User: How does this antibody Fv sit on its target, a DUF2922 domain-containing protein from Lactobacillaceae?

Target, possibly one domain of the protein: MQNWRANQLTISVAADNPKAIKRTFNNLNEAITVAQVTDLGQLVATLVAAPFTGATLKTTRQFTF

Starting design: VH: QVQLVQSGAEVKKPGSSVKVSCKASGYSSIVYIISWVRQAPGQGLEYLGYIFPADDDTNYNDKFKGRVTITADKSTSTAYMELSSLRSEDTAVYYCARELFLTRVFKYMVWGQGTMVTVSS VL: DVVMTQSPLSLPVTLGQPASISCRSSQSVVNSLGNTFLYWFQQRPGQSPRRLIYKGSDRVSGVPDRFSGSGSGTDFTLKISRVEAEDVGVYYCMQQLRMLATFGQGTKLEIK

Predicted structure:
């Protein structure tokens, strides 16, 4: 059994626009911790100058038999 | 203990392109950028741009837009800077630097050794 | 387009005496959350630059405490309380409010 991961992390921040701004990171190929998500959320919030409001992680595993 | 090792010095003709590599070794984190900075002989530091490897986002100093391309290959832990349409005033030492985001700023920074690019006929 | 202006550009100093370098930005380098994106670098002759100060005032680990940064908004100062021979080099301020950084012109510190 071969275990393969693809991670898609979407960071949500509140901005001047009433809709949340979202930024998606598709180049994450490692196990992601809450601390790493927090750090990335703080980076995006800093760049947008708006609060980090949430994150969604989608993980894909592929199995070959 | 991160080290950045850059490719060797290059001599180029005007109008050609150069591609400088920057390989990271040691601990890796997902919340970092790779920045490129140059320094012409006897001159100050000039920021070229960055890549955010987590999503391949790039941004460039307007002075170099249209001539500079920054890429990263996470599988080899290597970033690249390519500068096209070279002129004699592009003669400089080109540095890569890794900036790690922590405590709401890019706190930690490690520099490569620099790559001398000489543009002459 | 944040322009960083340093003064002086040349700074001869007697060993053991203090040194002060000014940096002014054309715009505030503090974001609306109160984070300061002002950095100081040292470049010794023949070496890559190294970061001394982040957040305008915080020393990077391993930087001697004779180096201090202060200021706010658009006006920042790097001070060396007692200049040592190893401090010879060029000092740069840098802003990175939106990741795309801008350097000051540099201040060349020399021993008289």
């Amino acid at each position: 059994m071969q275990n393969w991961r693809a991670n898609q992390l979407t960071i949500s921040v509140a901005a001047d626009n009433p809709k949340a701004i979202k930024r998606t990171f598709n180049n994450l190929n490692e196990a992601i911790t809450v601390a790493q998500v927090t750090d990335l959320g703080q980076l995006v919030a800093t760049l947008v100058a708006a609060p980090f409001t949430g994150a969604t992680l989608k993980t894909t595993r592929q199995f070959t038999f | 203990q991160v080290q950045l090792v850059q490719s060797g010095a290059e001599v180029k003709k005007p109008g050609s392109s150069v591609k400088v590599s920057c390989k990271a070794s040691g601990y890796s984190s997902i919340v970092y950028i790779i920045s490129w900075v140059r320094q012409a002989p006897g001159q100050g530091l000039e920021y070229l741009g960055y890549i955010f490897p987590a999503d391949d986002d790039t941004n460039y100093n307007d002075k170099f837009k249209g001539r500079v391309t920054i890429t990263a290959d996470k599988s080899t832990s290597t970033a690249y800077m390519e500068l096209s349409s070279l002129r004699s005033e592009d003669t400089a030492v080109y540095y890569c630097a890794r900036e790690l985001f922590l405590t709401r700023v890019f706190k930690y920074m490690v520099w490569g050794q620099g790559t001398m690019v000489t543009v002459s006929s | 387009d944040v322009v960083m202006t340093q003064s002086p550009l040349s700074l001869p100093v007697t060993l053991g005496q203090p040194a002060s370098i000014s940096c002014r930005s054309s715009q505030s380098v503090v974001n609306s959350l109160g984070n300061t994106f002002l950095y100081w670098f040292q470049q010794r002759p023949g070496q890559s630059p190294r970061r001394l100060i982040y957040k305008g005032s915080d020393r990077v680990s391993g930087v001697p405490d004779r180096f201090s940064g202060s200021g706010s908004g658009t006006d920042f100062t790097l001070k060396i309380s007692r200049v040592e021979a190893e401090d010879v080099g060029v000092y740069y301020c840098m802003q990175q409010l939106r990741m795309l950084a801008t350097f000051g012109q540099g201040t060349k510190l020399e021993i008289k």

Model: It lies along a target helix and reaches a nearby strand. Structures and outcomes here are all computed predictions, not measurements. Numbering is sequential along each chain; H: and L: mark the heavy and light chains, and unprefixed residues are the target's.

On the helix, H:Val31, H:Phe52, H:Phe101 and H:Phe106 surround Leu43, while L:Phe37 meets Thr46 and L:Met99 meets Leu47. CDR-H2 covers Phe25 on the strand, hydrogen-bonds to Asn27, and forms salt bridges to Arg23 through H:Asp55 and H:Asp57. This design is the first template, the running best on which each variant is built.

User: What does L:S32I do? This CDR-L1 serine grazes Ala49, just past the helix.

Model: It scores level with the template. Isoleucine rests against Ala49, and H:Asp56 gains a hydrogen bond to Asn27, but these additions seem to count for little.

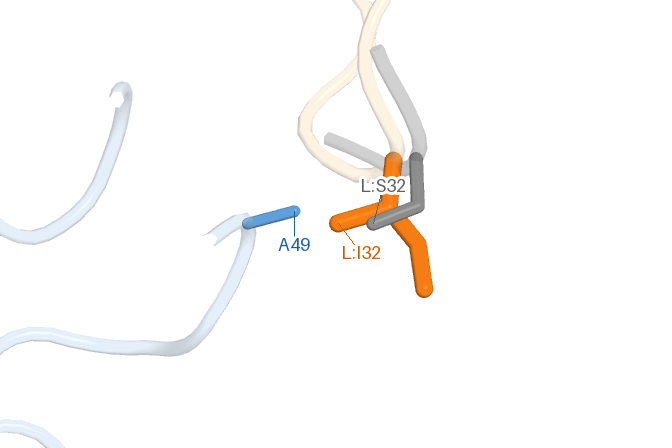
L:S32I beside Ala49, with the old side chain gray, the new one orange and the target blue. These views use one predicted model apiece and draw its polar contacts as dashes; the description keeps to bonds found in a majority of the models.

User: And H:F101R, in CDR-H3, where the ring lies against Gln42 and Leu43?

Model: That variant scores below the template. No reliable pose emerges, so its contacts are unknown; a charged side chain probably suits the surface around Leu43 poorly.

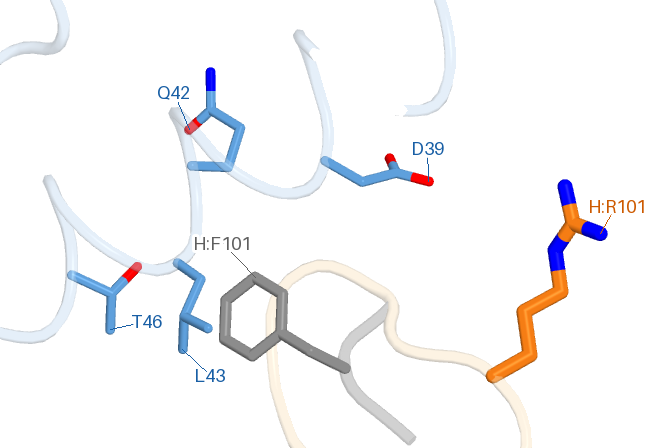
H:F101R laid onto the template's pose, with Asp39, Gln42, Leu43 and Thr46.

User: In CDR-H2, the backbone of H:Pro53 hydrogen-bonds to Asn27. What about H:P53T?

Model: Threonine scores below proline, and the variant cannot be placed with confidence. Proline's rigidity may help hold the loop in shape.

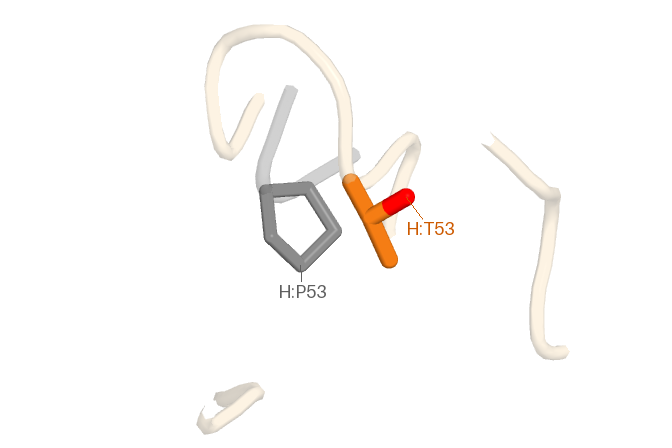
H:P53T, with no target residue near enough to draw.

User: Does L:S32Q change anything where the serine brushes Ala49?

Model: The result is about the same. Glutamine also only skims Ala49, so its extra reach apparently goes unused.

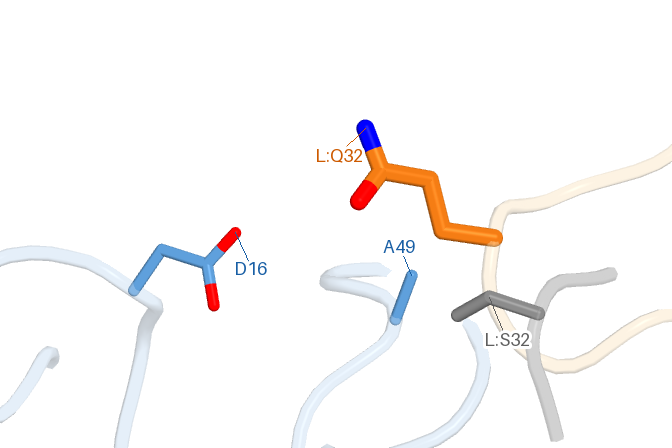
L:S32Q with Asp16 and Ala49.

User: How about L:M99I? This CDR-L3 methionine leans on Leu47.

Model: It roughly ties with the template. Isoleucine hardly reaches Leu47, and H:Pro53 and H:Ala54 lose their backbone hydrogen bonds to Asn27, suggesting these contacts are dispensable.

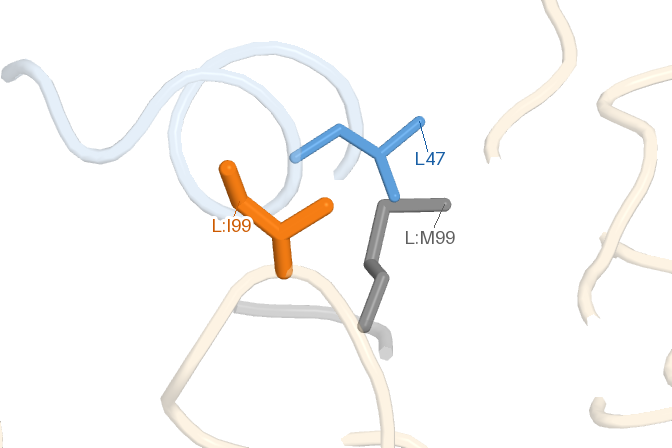
L:M99I near Leu47, with the old binder laid onto the new pose.

User: H:Arg104 in CDR-H3 lightly touches Gln42 and Thr46. What comes of H:R104Q?

Model: There is no real change. Glutamine keeps both faint contacts, and H:Asp56 bonds to Asn27. The positive charge itself seems unimportant.

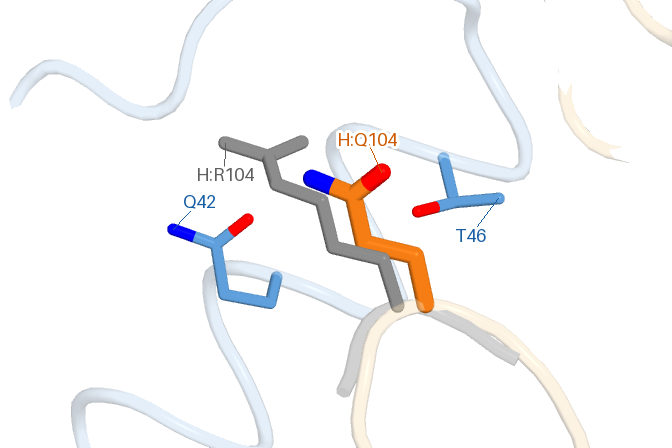
H:R104Q with Gln42 and Thr46.

User: What if L:S32Y puts a ring where the serine grazes Ala49?

Model: It scores on a par with the template. Tyrosine lies against Ala45, Ala49 and Ala50 and hydrogen-bonds to the backbones of Ala45 and Ala50, while H:Asp56 bonds to Asn27. The contacts do not explain why this brings no gain.

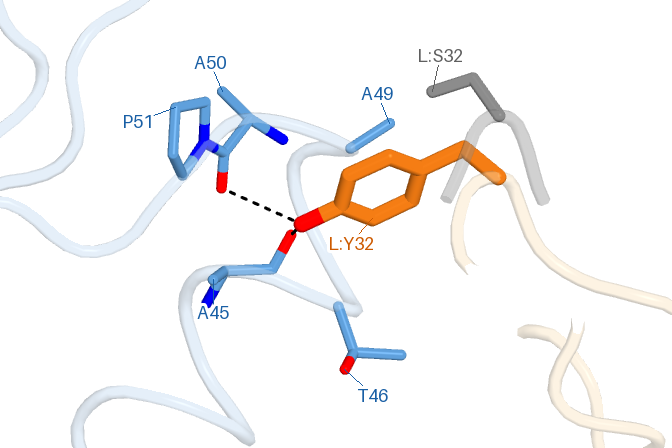
L:S32Y with Ala45, Thr46, Ala49, Ala50 and Pro51.

User: And L:M99G, removing the side chain that rests on Leu47?

Model: This scores above the template and replaces it. Glycine scarcely touches Leu47, but H:Tyr50 and H:Phe52 now pack there. H:Ile30 leaves Gln36, and both CDR-H2 backbone bonds to Asn27 disappear. Glycine may leave room for the rings to settle on Leu47, which methionine and isoleucine do not.

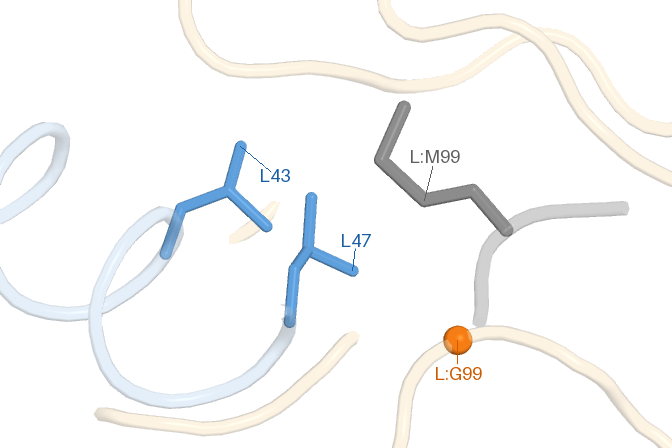
L:M99G with Leu43 and Leu47.

User: In this template, H:Arg104 sits against Gln42. What does H:R104G do?

Model: Glycine scores above arginine, and the edit is carried forward. It only brushes Asp39, but neighboring H:Thr103 gains a backbone hydrogen bond to that residue. Since glutamine made no difference earlier, the likely benefit is shedding a long side chain so the loop can approach the helix.

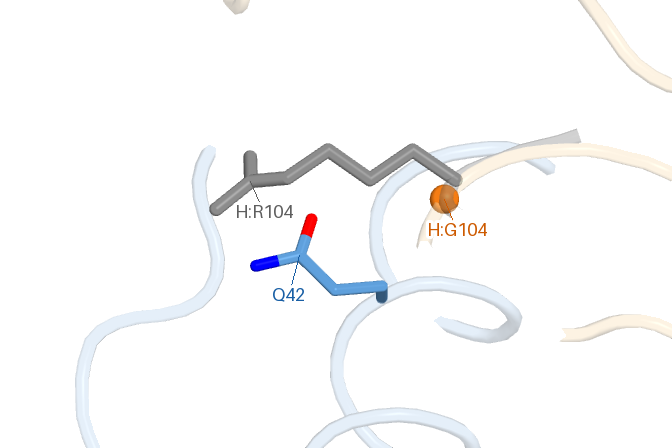
H:R104G beside Gln42.

User: What about H:D57L, at a CDR-H2 aspartate that forms a salt bridge with Arg23?

Model: The variant scores above the template, so this edit joins the two glycines. Leucine gives up the bridge and contacts Leu47, while H:Asp55 packs against Arg23. One aspartate apparently suffices for that arginine, leaving this position free to extend the nonpolar cover over Leu47.

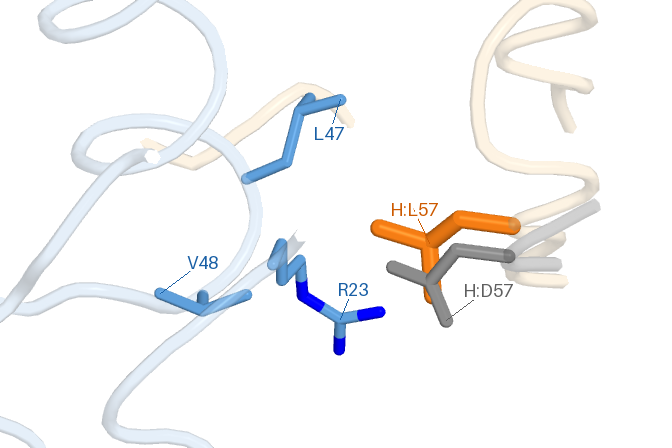
H:D57L with Arg23, Leu47 and Val48.

User: H:Tyr50, in the same loop, also lies on Leu47. How does H:Y50I fare?

Model: It scores below the template. Isoleucine makes only glancing contact with Leu47; although hydrophobic, it probably lacks the ring's reach.

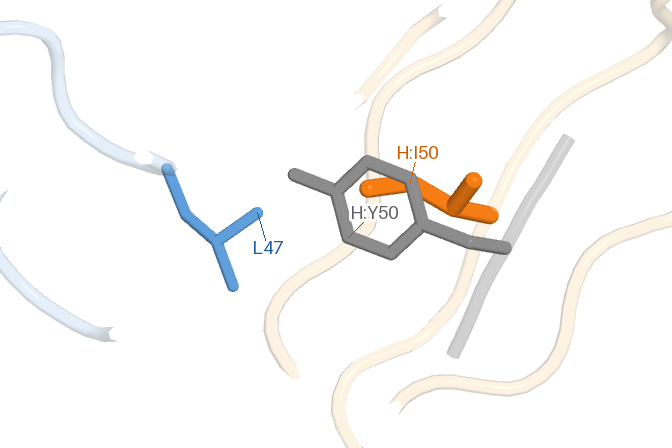
H:Y50I beside Leu47.

User: And H:F101L? The ring now spans Gln42, Leu43 and Thr46.

Model: That scores far below the template. Leucine keeps only Leu43, and H:Thr103 loses its backbone bond to Asp39. A broad ring may both cover the helix and brace the rest of the loop.

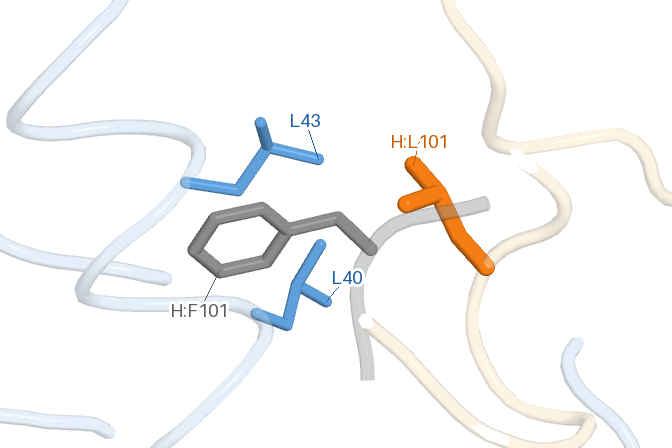
H:F101L with Leu40 and Leu43, the old binder laid onto the new pose.

User: H:Tyr27 in CDR-H1 has no consistent target contact. What happens with H:Y27K?

Model: The two score about alike. Lysine finds no lasting partner either, which probably explains the tolerance, although H:Phe52 picks up Leu40.

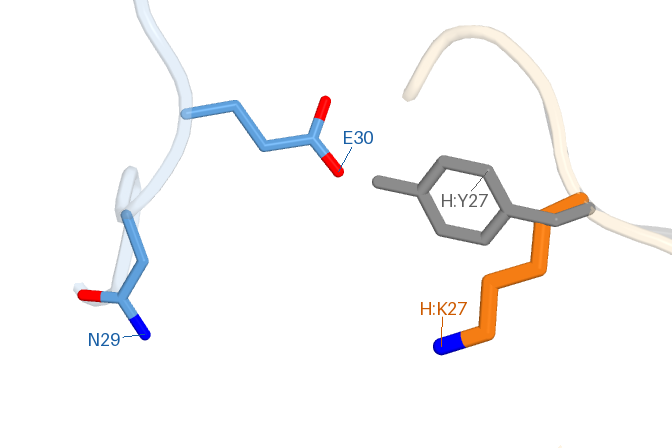
H:Y27K with Asn29 and Glu30.

User: What of H:A54Y, where a CDR-H2 alanine rests on Phe25?

Model: Tyrosine scores below alanine. It keeps Phe25 and adds Leu28, and H:Phe52 gains Leu40, so the contacts alone do not explain the drop. The bulk may be awkward to accommodate beside the strand.

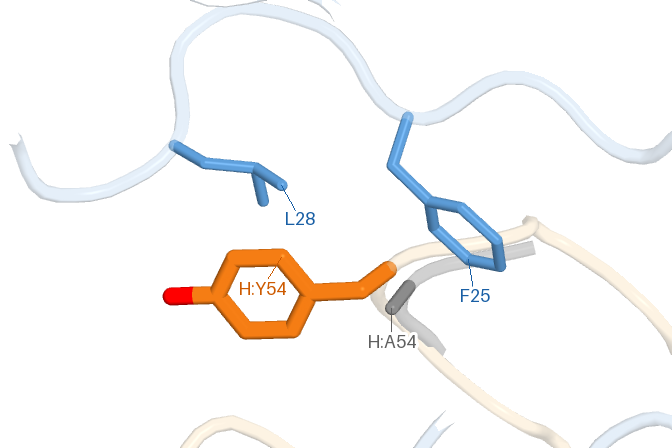
H:A54Y with Phe25 and Leu28.

User: H:Gly104 currently makes a backbone hydrogen bond to Gln42. What does H:G104T do?

Model: It scores even with the template, so glycine stays. Threonine packs against Gln42 and makes a backbone bond to Asp39. H:Phe101 gains Asp39 and L:Leu33 gains Gln42, but H:Phe101 and L:Phe37 both lose Thr46. These shifts appear to cancel, suggesting that a compact residue serves as well as glycine.

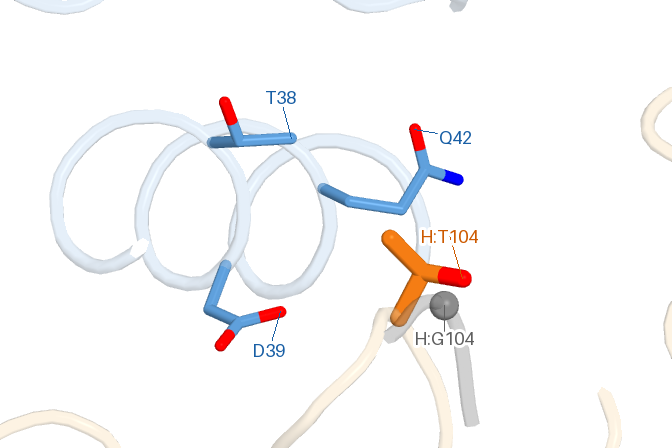
H:G104T with Thr38, Asp39 and Gln42.

User: How about H:F101Y, adding a hydroxyl to the ring over Gln42, Leu43 and Thr46?

Model: The variant roughly matches the template. Tyrosine still covers Gln42 and Leu43 and now hydrogen-bonds to Thr46. Set beside arginine and leucine, this points to the aromatic ring as what matters.

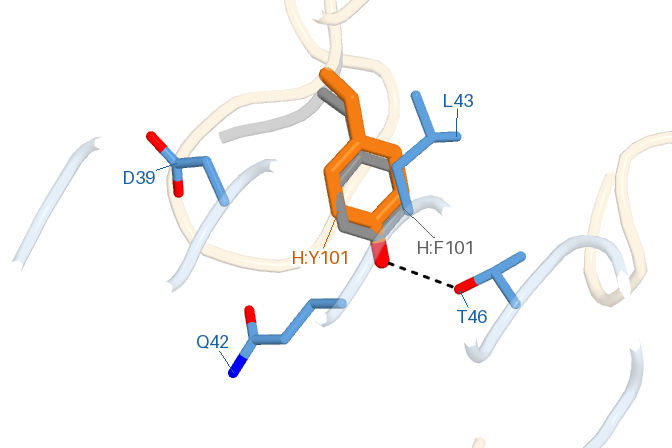
H:F101Y with Asp39, Gln42, Leu43 and Thr46.

User: L:Arg98 in CDR-L3 leans on Ala49. What if L:R98E reverses its charge?

Model: It scores neither clearly above nor below the template. Glutamate also lies against Ala49, and H:Ile33 gains Leu47. Contact with an alanine presumably depends little on charge.

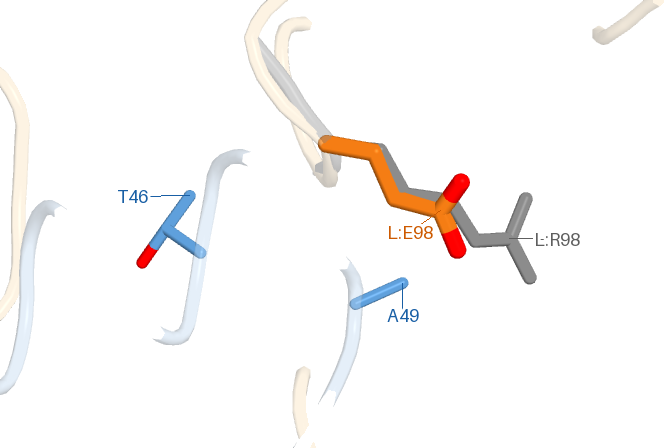
L:R98E with Thr46 and Ala49.

User: And H:Y27H, at the tyrosine with no steady partner on the target?

Model: The outcome is essentially unchanged. Histidine makes no stable contact either, consistent with a position outside the interface.

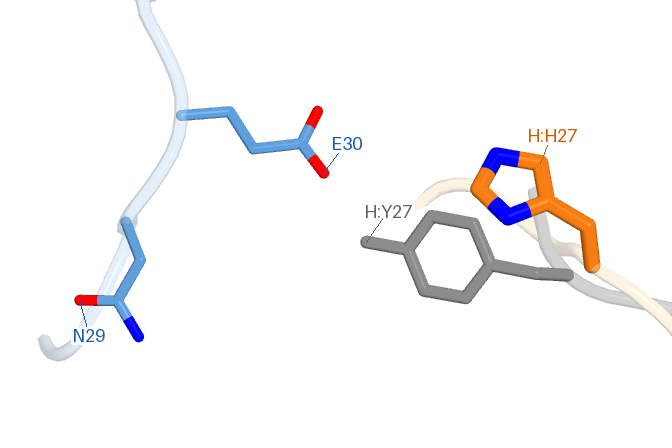
H:Y27H with Asn29 and Glu30.

User: Which design is best overall?

Model: The one carrying L:M99G/H:R104G/H:D57L. It scores far above the start, and its interface is predicted with moderate confidence.

Its sequence: VH: QVQLVQSGAEVKKPGSSVKVSCKASGYSSIVYIISWVRQAPGQGLEYLGYIFPADDLTNYNDKFKGRVTITADKSTSTAYMELSSLRSEDTAVYYCARELFLTGVFKYMVWGQGTMVTVSS VL: DVVMTQSPLSLPVTLGQPASISCRSSQSVVNSLGNTFLYWFQQRPGQSPRRLIYKGSDRVSGVPDRFSGSGSGTDFTLKISRVEAEDVGVYYCMQQLRGLATFGQGTKLEIK

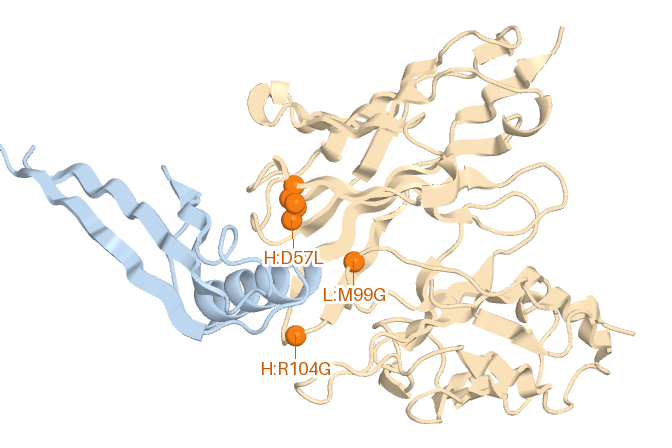
The final complex, with the target pale blue, the binder pale orange and side chains that differ from the start as orange spheres.

User: What does this target want from a binder?

Model: The predictions favor aromatic and nonpolar cover over the helix. H:Val31, H:Phe52, H:Phe101 and H:Phe106 enclose Leu43; H:Tyr50, H:Phe52 and H:Leu57 cover Leu47; and L:Phe37 meets Thr46. Position H:101 calls for a ring, either phenylalanine or tyrosine.

Around that core, small residues are favored: glycine at L:99, glycine or threonine at H:104, and alanine at H:54 against Phe25. Polar support comes from the salt bridge between H:Asp55 and Arg23 and from CDR-H3 backbone bonds to Asp39 and Gln42.

The predictions argue against replacing the rings at H:50 and H:101 with aliphatic side chains, or placing arginine at H:101, threonine at H:53 or a large ring at H:54. The edits at L:32, L:98 and H:27 make little difference, even when they add contacts.